# A nanobody against a carrier domain

The target was a carrier domain-containing protein from the Rhizobium/Agrobacterium group.

Target sequence: MTESIKEQTQLIVDWIKTLNDGMRDVDLDEDLFDSGLVSSLKFMQLVLLIERVTGQEVDMDSVELEQFSSVNAIVDNFLLPTPALNNVV

Starting nanobody, numbered sequentially along the chain: QVQLQESGGGLVQAGGSLRLSCAASRSPGRLVSLNWYRQPPGMQRELVATIHVLGGLNYADSVKGRFTISRDRARNTVYLQMNSLKPEDTGVYYCNAVLLYELEEEPINYWGQGTQVTVSS

Folding the sequences together gives this model.
Amino acid sequence: MTESIKEQTQLIVDWIKTLNDGMRDVDLDEDLFDSGLVSSLKFMQLVLLIERVTGQEVDMDSVELEQFSSVNAIVDNFLLPTPALNNVV
Amino acid sequence: QVQLQESGGGLVQAGGSLRLSCAASRSPGRLVSLNWYRQPPGMQRELVATIHVLGGLNYADSVKGRFTISRDRARNTVYLQMNSLKPEDTGVYYCNAVLLYELEEEPINYWGQGTQVTVSS
């Protein structure tokens, strides 16, 4: 359940590849929806995957589609730990 | 399990308006989209309008600018406001809810019983 961010990121990348039969590389900054890597029909599956990977619920009342726009957006918005890690300076 | 109940259909003159409602029962599944379909006489059921869980809207070209889908989350109800109705809008209108229960499963479609809309010329 509690994997490193790199492992969590790879799980998301691997899932996106399954949507495309493994035929497309996933650029971490590429827009997932504009590129067609993730269709709008698969959006809620992506949300469920993020919840499984993080162990935390995604609050659908507070999210914006932009937060899911690329793998790195998902990392920044959902996978990075709370500000506590940012305070270890 | 989701139960859907449509209402608001009827007979209307061309150029008129109707507002369809669809009350949905609550479900533990994650909502993907709410949709209106219609089945014209002698034809296959076709998608009319979609509202996605984050509020994205989509319409069939034949109804753009005339129909509006909306949702009341508190009442768990979806609406279809149909303005400037034409005889070709005649058909049975179905409410559809698409829910996801598990990541590994296909989303499940739920359908209401349909409500008849008849537009006379």
């Amino acid at each position: 359940m509690t994997e490193s961010i790199k492992e969590q990121t790879q799980l998301i990348v691997d899932w996106i590849k399954t949507l495309n039969d493994g035929m497309r590389d996933v650029d971490l900054d590429e827009d997932l929806f504009d590129s067609g890597l993730v269709s709008s029909l698969k959006f809620m599956q992506l949300v469920l995957l993020i919840e499984r990977v993080t162990g935390q619920e995604v609050d659908m009342d507070s999210v914006e589609l932009e937060q899911f726009s690329s793998v790195n957006a998902i990392v920044d918005n959902f996978l990075l730990p709370t500000p506590a890690l940012n305070n270890v300076v | 399990q989701v139960q859907l109940q449509e209402s608001g259909g009827g007979l209307v003159q061309a150029g008129g308006s109707l507002r369809l409602s669809c009350a949905a029962s609550r479900s533990p599944g994650r909502l993907v989209s709410l949709n209106w379909y219609r089945q014209p006489p002698g034809m296959q059921r076709e998608l009319v309008a979609t509202i996605h869980v984050l509020g994205g809207l989509n319409y069939a070209d034949s109804v753009k600018g005339r129909f509006t889908i909306s949702r009341d989350r508190a009442r768990n109800t979806v609406y279809l406001q149909m303005n400037s109705l034409k005889p070709e809008d005649t058909g049975v209108y179905y409410c559809n809810a698409v829910l996801l229960y598990e990541l590994e499963e296909e989303p499940i479609n739920y359908w209401g019983q349909g409500t008849q809309v008849t537009v006379s010329s």

All outcomes here were predicted from computed structures of the two proteins together, and nothing was measured.

## The CDR1 arginine and CDR2 leucine

Round 1 tried R30T/L54A in the binder, and predicted affinity decreased sharply. R30 had lain against target M44 and formed salt bridges with target E51 and E57, while L54 had packed against target F43, M60, V63 and L65. The variant had no reliable modeled placement. Removing a positive charge and shrinking a hydrophobic side chain could each have hurt. The starting design remained the incumbent, the best so far.

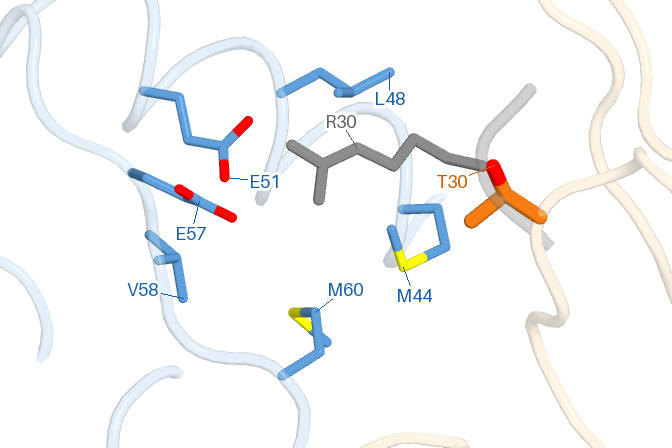
R30T near target M44, E51 and E57, with the old side chain gray, the new one orange and target residues blue. Dashes in these pictures mark polar contacts in a single prediction; the description keeps to bonds found in a majority of the models.

## The CDR3 loop and its neighbors

In round 2, E102G/L103H ranked far lower. E102 had only grazed target L48, but L103 had nestled among target W15, Q45, L49 and R52. The new complex was too uncertain to interpret. Polar histidine may have suited that partly greasy surface poorly, or glycine may have loosened the loop.

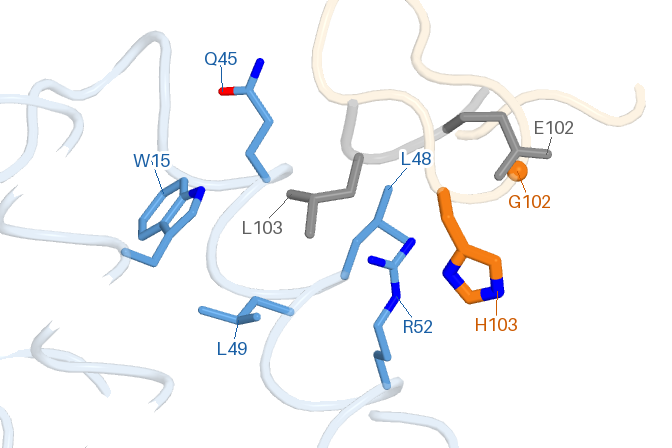
E102G/L103H on the earlier pose, near target W15, Q45, L49 and R52.

Round 3 made the single swap E104N, which lowered predicted affinity. Binder E104 had formed a salt bridge with target R52, something neutral asparagine cannot do. Lost charge was a plausible cause, although the variant gave no trustworthy structure.

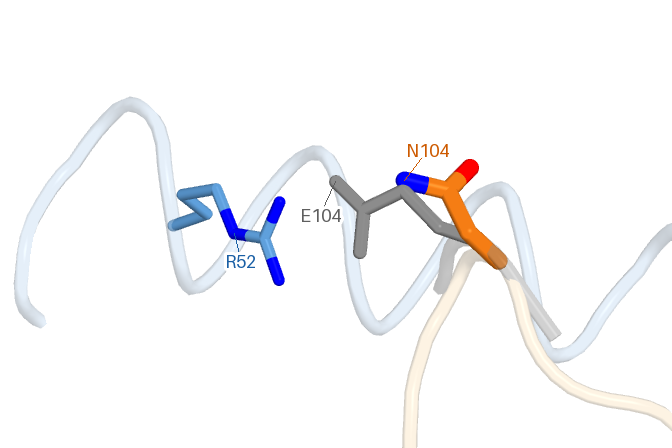
E104N beside target R52.

L103R/E104I, in round 4, ranked much lower. It replaced the leucine touching target L49 and R52 with a positive residue and removed the acid paired with R52. Repulsion between the arginines may have contributed, but the binder could not be placed with confidence.

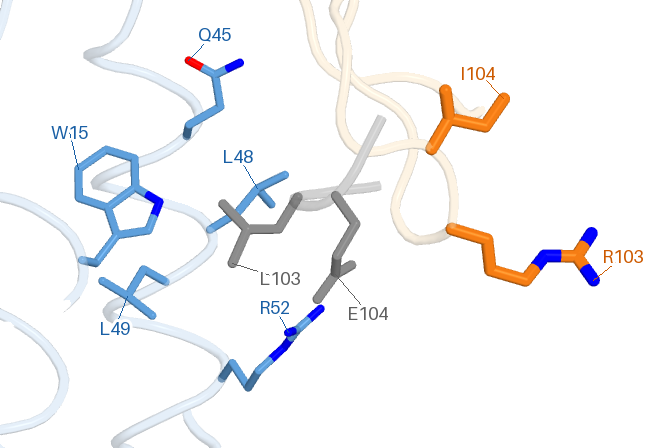
L103R/E104I on the earlier pose, near target L49 and R52.

With R30F/L103F/E104H in round 5, predicted affinity fell steeply. The swaps removed the binder's charged partners for target E51, E57 and R52, and put a rigid ring where leucine had met target W15 and L49. No dependable arrangement emerged, and the effects could not be separated.

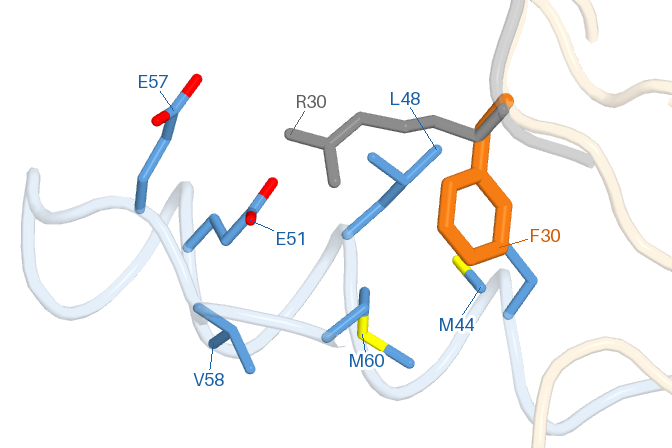
R30F on the earlier pose, near target M44, E51 and E57.

Round 6 tested E104D, and the design ranked lower. Aspartate kept the charge that had paired with target R52, on a side chain one carbon shorter. Charge alone evidently did not suffice in this design, though the model was too uncertain to show why.

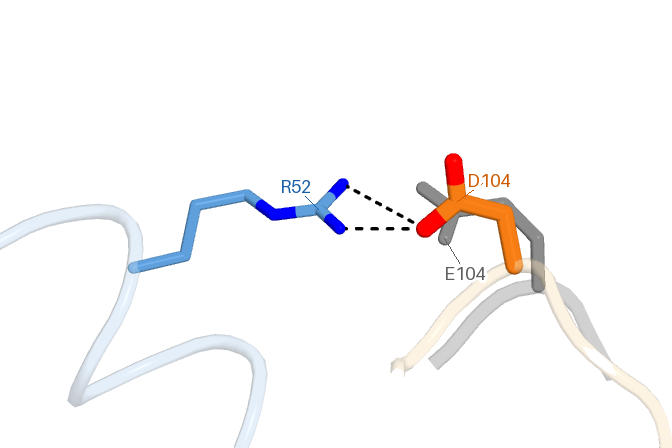
E104D beside target R52.

Round 7 brought V53N/L103T/E105Q and a large decrease in predicted affinity. V53, in CDR2, had rested on target F43 and M44, L103 had covered target W15 and L49, and E105 had made no lasting contact. The variant's position was unresolved, but making hydrophobic contact residues polar was the likelier problem.

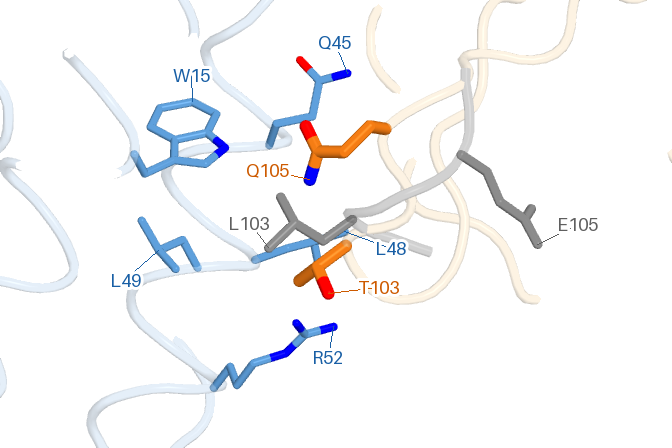
L103T/E105Q on the earlier pose, near target W15, Q45, L49 and R52.

L31N/L54E/E104A ranked far below the incumbent in round 8. L31 had merely brushed target M44. The other swaps put a charge where leucine had met target F43 and M60, and removed the partner of target R52. Either might have been costly, but no credible complex formed in the model. The starting design was still the incumbent.

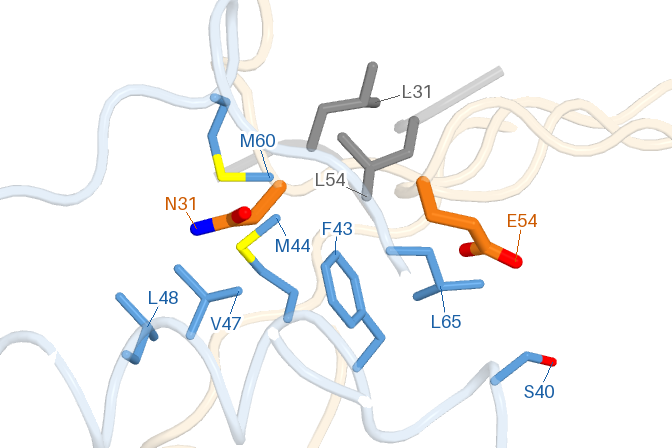
L31N/L54E on the earlier pose, near target F43, M44, M60 and L65.

## CDR1 and CDR2 along the target helix

In round 9, S33D increased predicted affinity. Binder S33, in CDR1, had made no persistent contact, whereas the aspartate lightly touched target S40. Binder V32 moved from target M44 to S40 and L41, binder V53 also reached S40, and binder L103 lost target W15.

A carboxylate can accept a hydrogen bond from serine, but so light a contact suggested that the repacking around it mattered too. This variant became the incumbent.

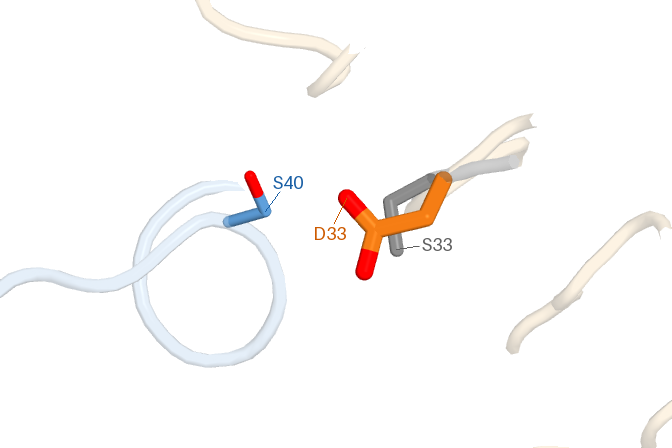
S33D beside target S40.

Round 10 added L54Q/E102L, and predicted affinity dropped a long way. In the new incumbent, L54 lay against target F33 and F43, and E102 still only skimmed target L48. The variant lacked a convincing placement. A polar amide was probably a poor substitute for leucine beside aromatic rings, although E102L could have contributed.

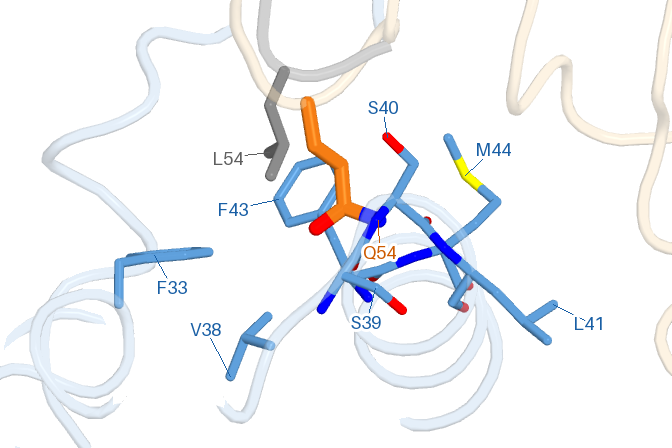
L54Q on the earlier pose, near target F33, S40 and F43.

Round 11, L54P/E102V/L103F, also ranked much lower. Proline shortened the side chain facing target F33 and F43 and constrained the backbone, while phenylalanine added bulk against target Q45, L49 and R52. Valine replaced a marginal contact with target L48. The complex was again uncertain, but hydrophobicity without the matching shape seemed insufficient.

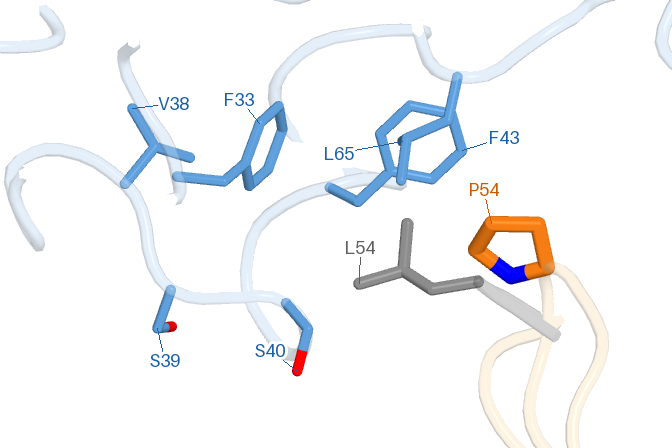
L54P near target F33, F43 and L65.

The swap in round 12 was V32I, which decreased predicted affinity. Valine had packed against target S40 and L41, but isoleucine sat on target M44 instead. Binder L103 regained target W15, yet binder V53 lost S40, L100 lost L41, and R30 lost its salt bridge to target E57. One extra carbon appeared to partly undo the arrangement seen after S33D, which suggested a tight size limit.

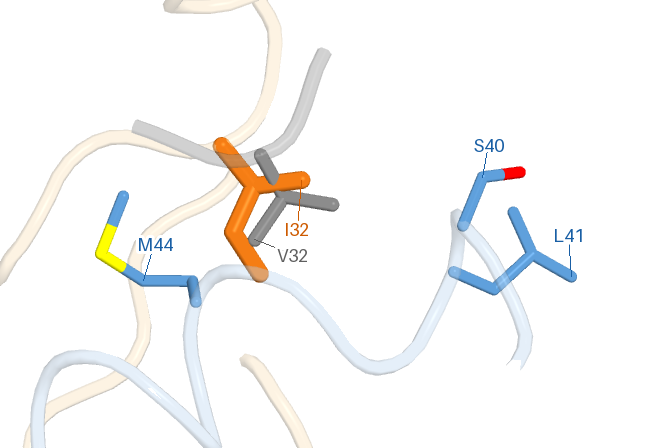
V32I near target S40, L41 and M44.

Round 13 combined H52D/L54M/E104D and ranked higher. Binder H52, in CDR2, had scarcely reached target S40, while D52 packed against it. M54 kept leucine's contacts with target F33 and F43 and added S40 and L65. Binder D104 maintained the salt bridge to target R52, and binder V32 recovered target M44.

Flexible methionine may have fitted the aromatic patch better, and aspartate may have suited the serine's polar surroundings, but neither swap was isolated. E104D had ranked lower alone, so it was either helped by its new context or outweighed by the other swaps. All three were carried forward.

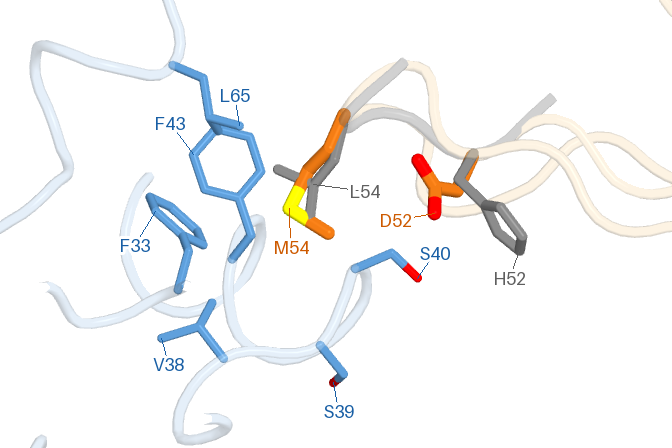
H52D/L54M near target F33, S40, F43 and L65.

P28L/G29A, in CDR1, raised predicted affinity in round 14. Neither original residue had steadily touched the target. L28 did not either, and A29 just grazed target M44 and M60. Binder M54 gained target S39, but binder R30 and V53 lost target M44, and R30 lost a hydrogen bond to the backbone of target V58.

These contacts did not explain the gain. Replacing proline and glycine may have changed the loop's preferred shape. Both swaps joined the incumbent.

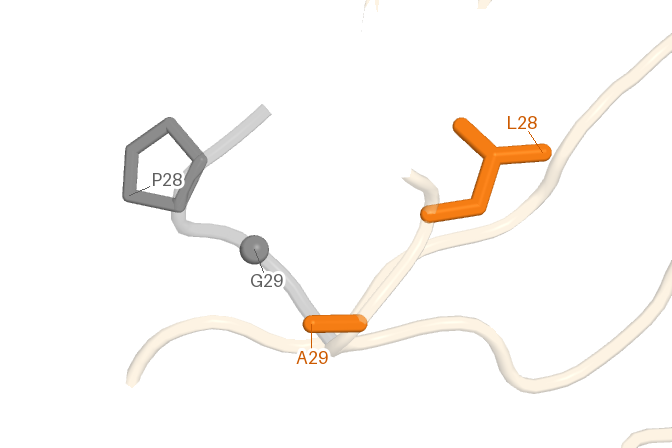
P28L/G29A with the earlier binder laid onto the new pose, and no target residue near enough to draw.

## CDR1 and CDR3 contacts

In round 15, L31F/L103E ranked far lower. F31 lost leucine's faint contact with target M44. E103 still packed against target Q45 and R52, and gained a backbone hydrogen bond to Q45 and a salt bridge to R52, but it no longer touched target L49. Binder D104 lost its own bridge to R52. Elsewhere, binder R30 left target L48, R30 and A29 settled on target M60, and binder V53 regained M44.

The salt bridge had thus only changed hands, while hydrophobic packing on L49 was lost. That trade could explain the drop, though L31F may have shared the blame.

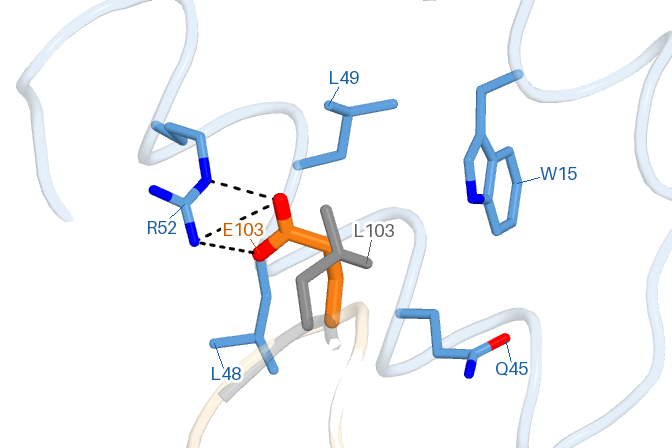
L103E near target Q45, L49 and R52.

Round 16 introduced V32Q/Y101V/L103Q, and predicted affinity decreased greatly. V32 had fitted against target S40, L41 and M44, L103 against target Q45, L49 and R52, and Y101 had only lightly met target L48. The variant could not be positioned reliably. Longer, polar glutamines probably suited both packed sites poorly.

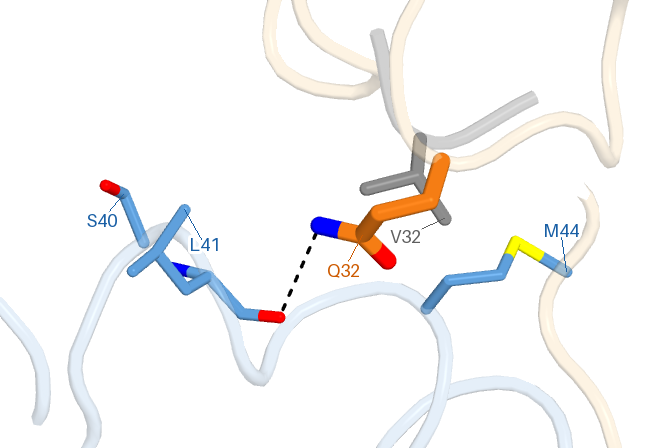
V32Q near target S40, L41 and M44.

## The whole interface

The best design came from round 14 and carried P28L/G29A/S33D/H52D/L54M/E104D. It ranked far higher than the start, with a confidently predicted interface.

Its sequence: QVQLQESGGGLVQAGGSLRLSCAASRSLARLVDLNWYRQPPGMQRELVATIDVMGGLNYADSVKGRFTISRDRARNTVYLQMNSLKPEDTGVYYCNAVLLYELDEEPINYWGQGTQVTVSS

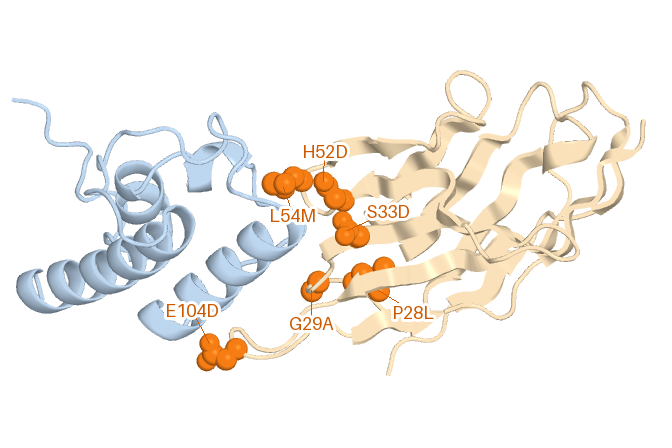
The final complex, with the target pale blue, the binder pale orange and the changed side chains as orange spheres.

The predictions favored hydrophobic cover along the target's helical face. Binder V32 lay on target L41 and M44, V53 on F43, L100 on L41, M44, Q45 and L48, and P107 on L41. Binder M54 reached target F33, F43 and L65, while L103 covered target Q45, L49 and R52.

Polar partners surrounded this core. Binder D33 hydrogen-bonded to target S40, with binder D52 packed alongside. Binder R30 paired with target E51, D104 with target R52, and framework R73 hydrogen-bonded to the backbone of target M60.

The favored binder therefore had a small hydrophobic residue at 32, aspartates facing target S40, methionine or leucine at 54, leucine at 103, a positive charge at 30 and an acid at 104. The predictions argued against enlarging 32, neutralizing 104, making 54 polar or replacing L103, although the evidence at 30, 54 and 103 came only from combined swaps.